The target was the bacterial SUF system Fe-S cluster assembly regulator.

Target sequence: MMKISKLTDYAVCILLTIAQKDVKHISAADIAEDTGFPLPTVSKILKALTRKGLVKSVLGAGGGYYLSDDIANFSVADAVVAMEGEIQLTSCVDGCCETCDYTDTCLVEGKWDHVNNAVISALKSVKLVDLVGQ

Starting minibinder sequence: SNRSRAIAEAMREYGREFYEAWGDQLPPDVRAAARRALARLEEVDDAESALAIGEEFLPRLEDPEIREYVADYLRRMRASN

Predicted starting complex, target first:
């Protein structure tokens, strides 16, 4: 079953929240207040988003977070990769066949890359702003 | 006071949420210290005791980013006390 984790769902909400603020940067505490998410959870997600380059931080007492690019340029794929890591549907993608017991006789060896790339492309085609209700 | 009790309650909730969010990423000895600090927070009902527990735990956090998240929280709670 392909299922986006709860933390990825929260990450999308956090990115959209940052995008809506009319300020240079917003604190983790203010994000937690605006989203209703627990502050330690928000901090954990912001650390992951910063590490993956989706947000940047400002040091100091008046510090906070801001987006690394225009929100319109972020896709669902960006959020998923930041929170879940690289998207691999099976152990047979990207040369990761070492866990497969049937490598020697597998008729589709290496072919799952096409399927995996199609899923990645679909996720890249959905921008985060498309998730905002109209 | 009502304010002091409210701060202690908020810190207990923060401690439980911190452990849930970060516990898996802490070294085993730090995780155990966090759990002991959480247990101590459940036994106190005033802001100063709760703040002392948090401030005593803080140096055990070796990751500077995690440490700063918690340090910032403790500073805000102490300022509101």

All structures here were computed models of the binder with its target, so every binding outcome was a prediction and none was measured.

The starting design served as the template, the design on which each variant was built and against which it was ranked. The first variant carried Phe18Val in binder helix 1, where the phenylalanine ring lay against target Pro40. It ranked far lower, and the binder could no longer be placed reliably on the target. Aromatic rings stack well on proline, and the short, branched valine probably could not cover the same surface.

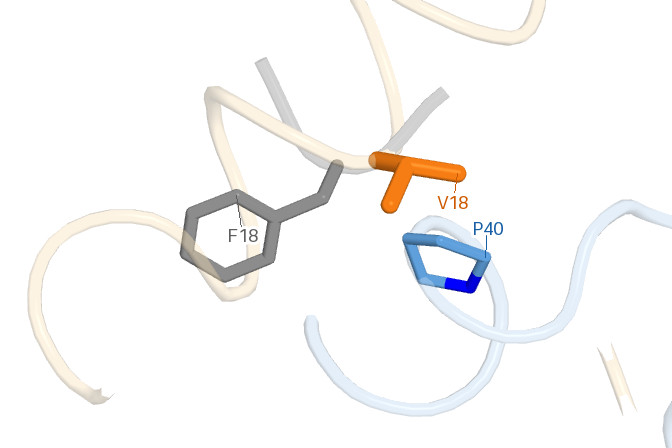
Phe18Val beside target Pro40, with the old side chain in gray, the new one in orange and the target in blue. Dashes in these pictures mark polar contacts in a single prediction; only those that persist from model to model count as bonds in the text.

Ala21Glu changed a helix 1 residue that touched target Pro40 and made a backbone hydrogen bond to target Lys44. This variant fell far below the template. Its model gave no dependable binding position from which to read new contacts. The alanine seemed to occupy a tight spot, where a long, charged side chain would be hard to accommodate.

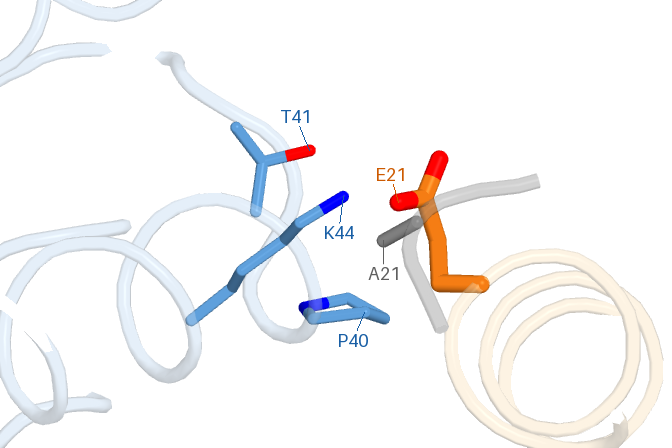
Ala21Glu with target Pro40, Thr41 and Lys44.

One turn further along helix 1, Gln25Asp replaced a glutamine that only grazed target Lys44. The variant ranked higher and became the template. Asp25 formed a salt bridge with that lysine, so the gain likely came from turning a marginal, neutral contact into a pairing of opposite charges.

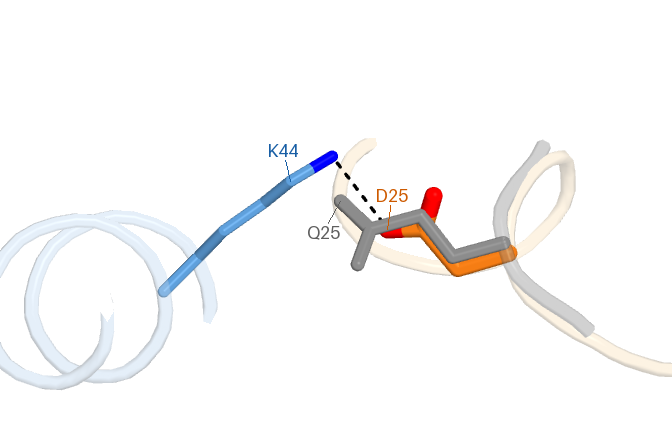
Gln25Asp next to target Lys44.

Arg76Glu reversed a charge in binder helix 4, where the arginine made light contact with target Ala29. It ranked lower and was dropped. The glutamate had no lasting contact with the target. So faint a lost contact did not clearly explain the result, though the arginine's reach or charge may have mattered.

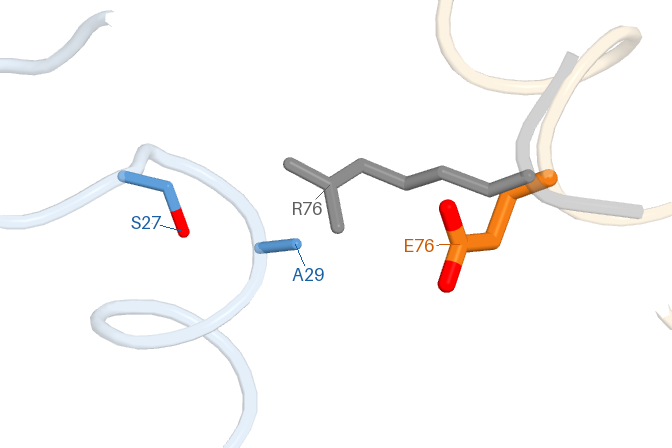
Arg76Glu with target Ser27 and Ala29.

In helix 1, Trp22Phe altered a residue that hydrogen-bonded to the backbone of target Pro40 and rested against target Lys44 and Lys47. The ranking was far lower, with no trustworthy arrangement of the complex, and Trp22 stayed. Phenylalanine is aromatic but lacks both the indole NH and part of the ring surface. Either loss could have been responsible.

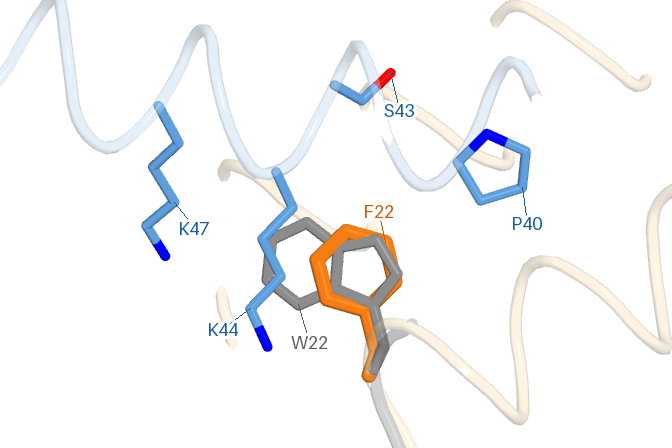
Trp22Phe laid onto the template's pose, with target Pro40, Ser43, Lys44 and Lys47.

Phe18Tyr added a hydroxyl to the binder ring that sat on target Pro40. The variant ranked far lower than the template, and its placement on the target was uncertain. Together with the valine result, this suggested a closely fitted site that needed a large nonpolar ring and had no room or hydrogen-bonding partner for a polar tip.

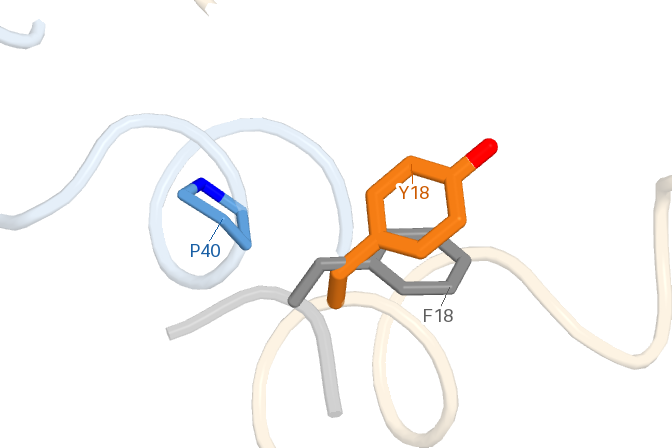
Phe18Tyr beside target Pro40.

The next edit was Tyr73Met, at a helix 4 tyrosine that leaned on target Leu39. It ranked far lower, leaving the template as it was. No convincing complex emerged. Methionine is hydrophobic enough to suit a leucine neighbor, but its flexible chain may have been a poor substitute for a broad, rigid ring.

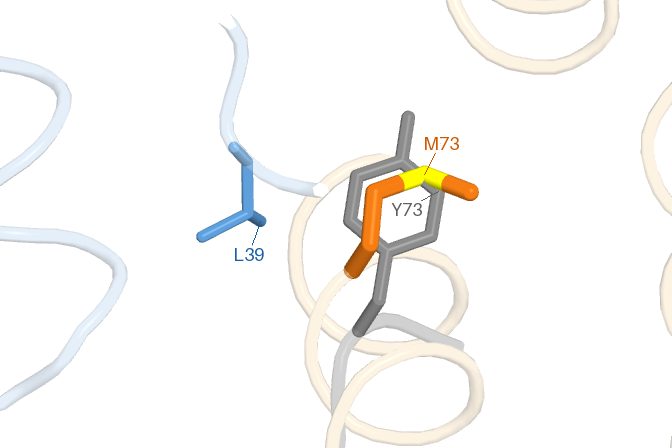
Tyr73Met with target Leu39.

Tyr19Phe + Glu43Gly combined edits in binder helices 1 and 2, at residues with no consistent target contact. The ranking was about the same, and neither edit was kept. The new residues also stayed out of the interface. Removing a hydroxyl and putting glycine in a helix appeared to be tolerated here, although their separate effects were unknown.

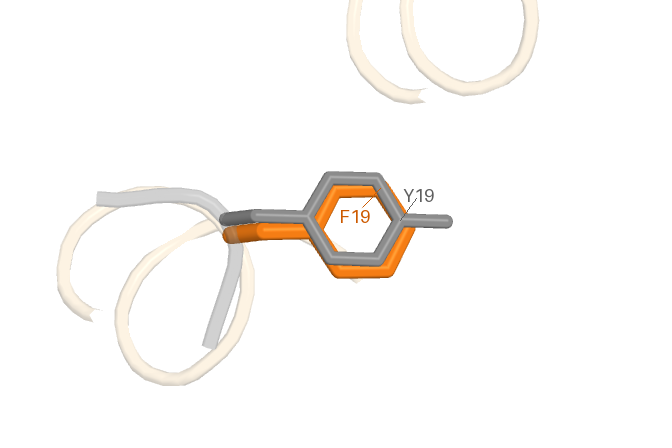
Tyr19Phe, with no target residue near enough to be drawn.

Tyr69Asn put a small polar residue in helix 4, where the tyrosine lay against target Ser43 and Lys47. This variant ranked about level with the template, which retained Tyr69. Asn69 lost the lysine contact but still touched target Ser43, and it hydrogen-bonded to target Ser43 and Tyr65. Nearby, binder Glu65 gained contacts with target Leu59 and Tyr65, including a hydrogen bond to the latter. These new interactions plausibly offset the loss of the ring.

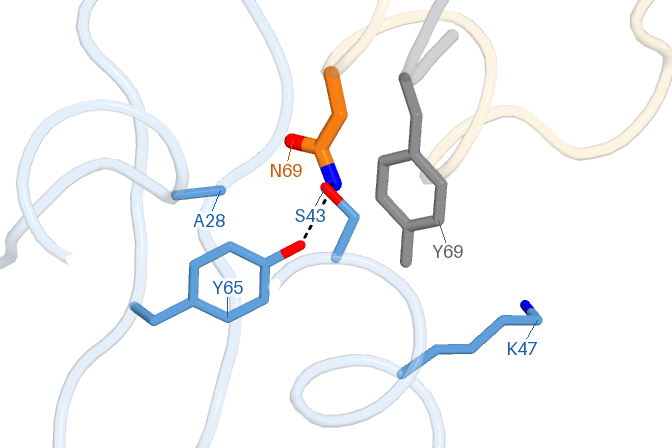
Tyr69Asn among target Ala28, Ser43, Lys47 and Tyr65.

Glu17Met removed the charge from a helix 1 side chain that ran alongside target Pro38 and Pro40. The result was a far lower ranking, without a well-defined binding position. Methionine could in principle have supplied similar nonpolar contact, so the carboxylate may have mattered, although the template showed no salt bridge from it to the target.

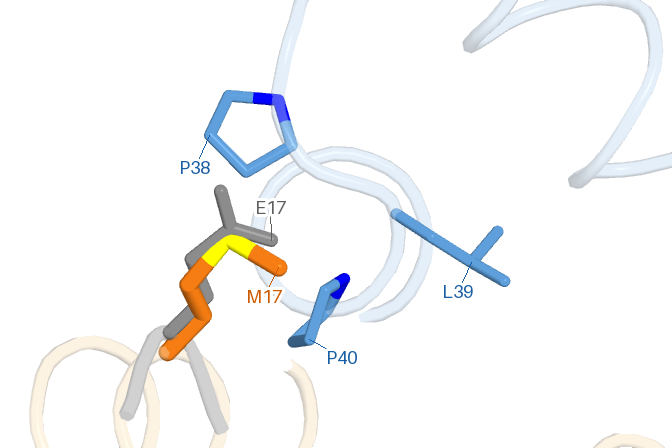
Glu17Met with target Pro38, Leu39 and Pro40.

Glu17Arg placed a positive charge at the same site, where the glutamate touched the two target prolines. It too ranked far lower and could not be positioned with confidence, so Glu17 remained. With a neutral and a basic replacement both faring poorly, an acid seemed preferred, perhaps because this face of the target carried the positive Lys44 and Lys47.

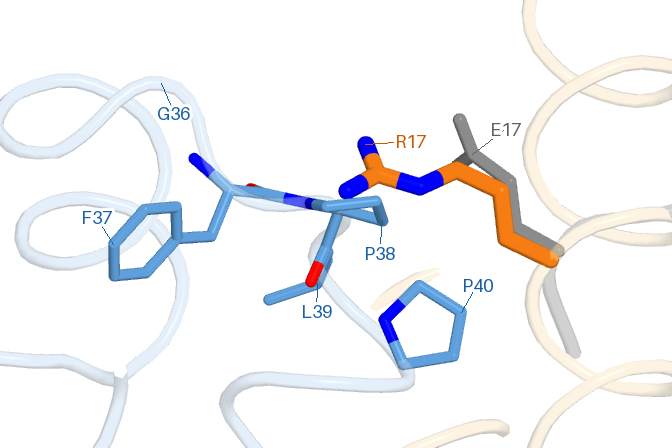
Glu17Arg overlaid on the template's pose, with target Gly36, Phe37, Pro38, Leu39 and Pro40.

Asp25Ser exchanged the helix 1 aspartate that was salt-bridged to target Lys44 for a small neutral residue. The variant ranked lower, and Asp25 was retained. Serine only brushed the lysine, much as glutamine had. Two neutral residues of different lengths had now ranked below aspartate, which pointed to charge as the useful property.

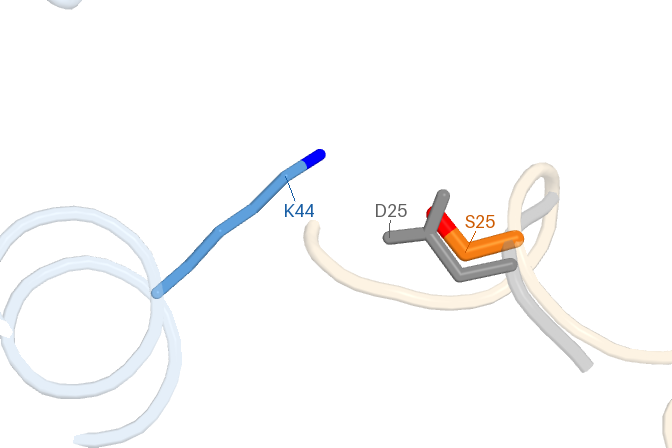
Asp25Ser next to target Lys44.

With Tyr73Leu, a branched aliphatic side chain replaced the helix 4 ring that contacted target Leu39. This ranked far below the template, and the model did not settle on a credible complex. Since methionine had behaved alike, hydrophobicity alone seemed insufficient. The tyrosine's shape or hydroxyl may have supported either the interface or the binder's own fold.

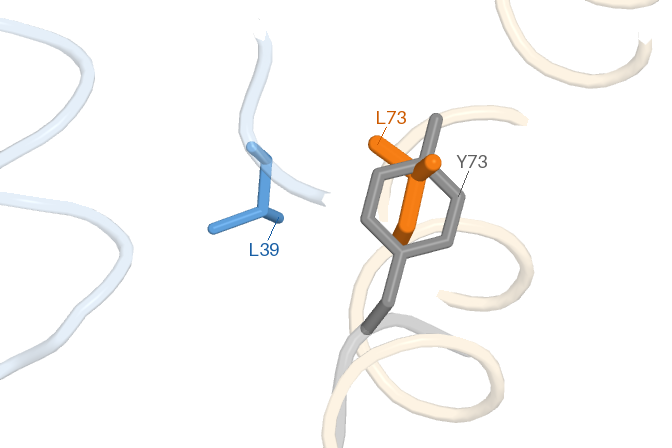
Tyr73Leu with target Leu39.

Leu38Met + Glu68Arg changed binder helices 2 and 4, at positions where neither original residue held a contact with the target. The pair ranked higher, and both edits entered the template. Met38 remained out of contact, while Arg68 just reached target Leu59 and Tyr65. That light touch, or a change in the binder's internal packing or charge balance, might have helped. The contacts offered little explanation, and neither edit could be credited alone.

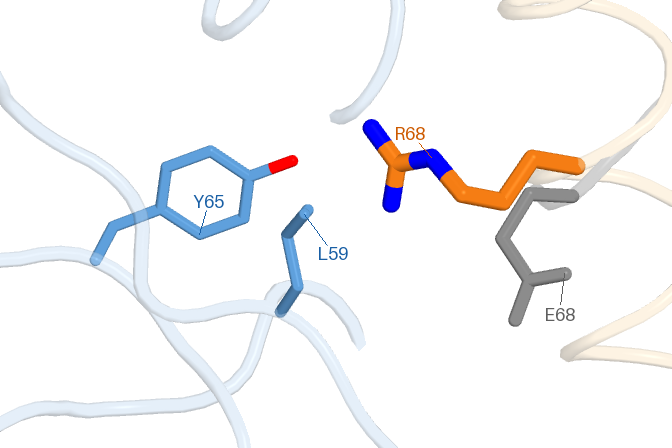
Glu68Arg with target Leu59 and Tyr65.

Phe18Tyr + Ala21Ser added hydroxyls to two helix 1 residues that touched target Pro40, the alanine also making a backbone hydrogen bond to target Lys44. Against the updated template, the variant ranked far lower and lacked a reliable binding position. Phe18Tyr alone had already caused a large drop and could have accounted for this one, leaving the effect of Ser21 unresolved.

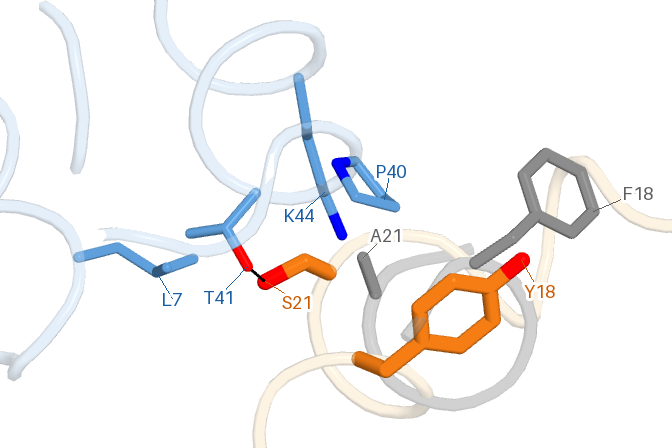
Phe18Tyr + Ala21Ser with target Leu7, Pro40, Thr41 and Lys44.

Tyr69Leu returned to the helix 4 ring that met target Ser43 and Lys47. The ranking fell far lower, and the edit was discarded. Leu69 kept only the serine contact. Asparagine had also lost the lysine contact without dropping in rank, but it had added hydrogen bonds that a leucine side chain cannot make. Leucine probably gave up the ring's surface with nothing to compensate.

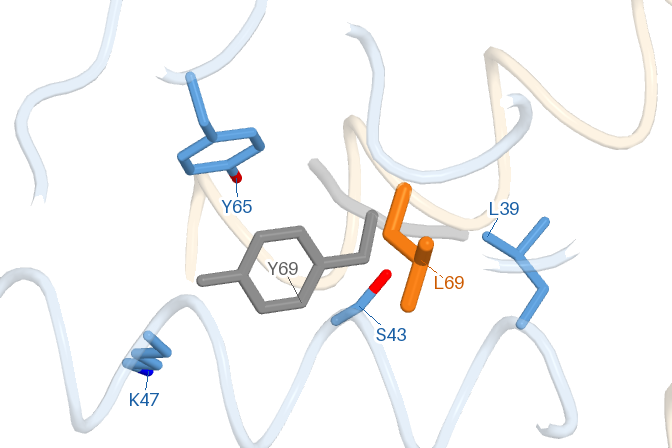
Tyr69Leu among target Leu39, Ser43, Lys47 and Tyr65.

Phe18Leu + Arg76Lys edited both the helix 1 ring on target Pro40 and the helix 4 arginine that skimmed target Ala29. This variant ranked far lower than the template, and its contacts could not be assigned with any certainty. Given the other results at binder position 18, loss of the ring was the likelier cause, but neither edit was tested separately.

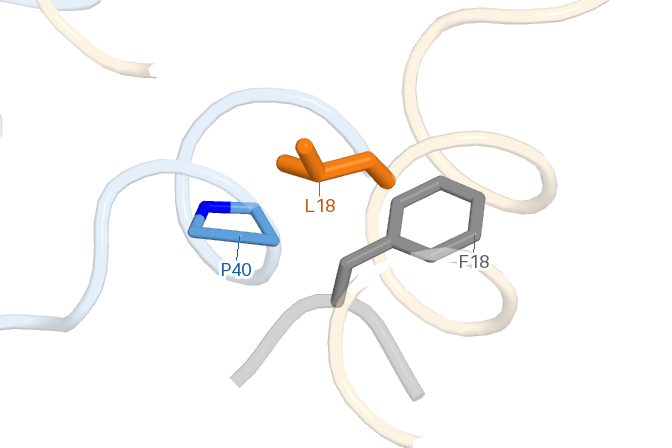
Phe18Leu beside target Pro40.

Ser80Arg lay near the end of binder helix 4, where the serine had no regular contact with the target. The ranking was essentially unchanged, and the template kept its serine. Even the much longer arginine found no stable partner, suggesting that this position lay outside the interface.

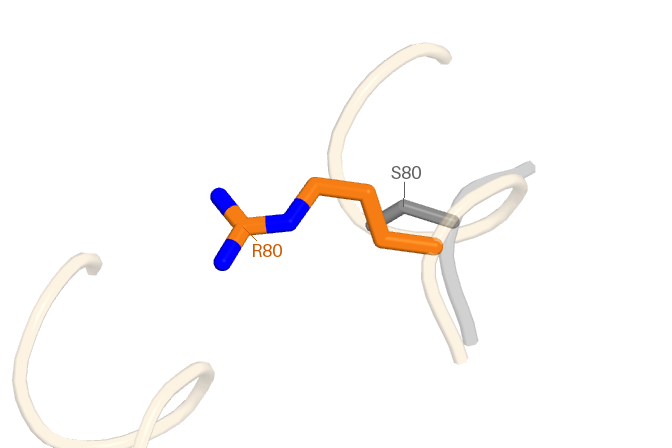
Ser80Arg, with no target residue close enough to appear.

Glu65Asp shortened an acidic residue in binder helix 4 that lay against target Lys47 and formed a salt bridge with it. The variant ranked higher and was adopted as the template. Asp65 kept both interactions, so no new contact explained the gain. Possibly the shorter side chain, with one fewer rotatable bond, gave up less freedom in holding the lysine.

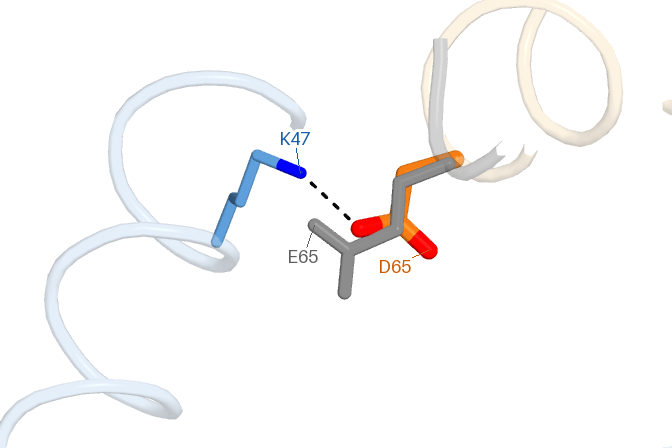
Glu65Asp next to target Lys47.

The best design overall carried Gln25Asp + Leu38Met + Glu65Asp + Glu68Arg. It ranked far higher than the starting design, and its interface was predicted with confidence.

Final minibinder sequence: SNRSRAIAEAMREYGREFYEAWGDDLPPDVRAAARRAMARLEEVDDAESALAIGEEFLPRLEDPDIRRYVADYLRRMRASN

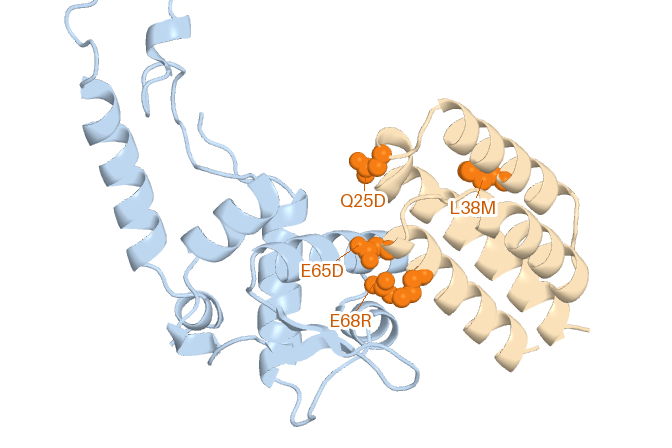
The whole final complex, with the target in pale blue, the binder in pale orange and the side chains that differ from the start as orange spheres.

The predictions favored a binder whose helix 1 closely surrounded target Pro40 with Tyr14, Glu17, Phe18, Ala21 and Trp22. Among the residues tried, this meant an acid at position 17, an unsubstituted phenyl ring at 18, a small side chain at 21, and an indole at 22 that could hydrogen-bond to the target backbone. Binder Tyr14, which also touched target Leu39, was never varied.

Around that core, the predictions favored acids facing the target's lysines: binder Asp25 for Lys44, and binder Asp63 and Asp65 for Lys47. Aspartate was preferred over glutamate at binder position 65, while Asp63 went untested. Binder position 69 accepted either a tyrosine ring or a hydrogen-bonding asparagine. Binder Tyr73 and Arg76 were best left in place, although neither was among the final model's main contacts, and Met38 and Arg68 were supported only as a pair.

The changes to avoid were aliphatic replacements for the binder's rings at 18, 69 and 73, a long charged residue at 21, loss of the acid at 17 or 25, and glutamate at 76. Next to target Pro40, even conservative aromatic edits such as Phe18Tyr and Trp22Phe carried a large cost in predicted binding.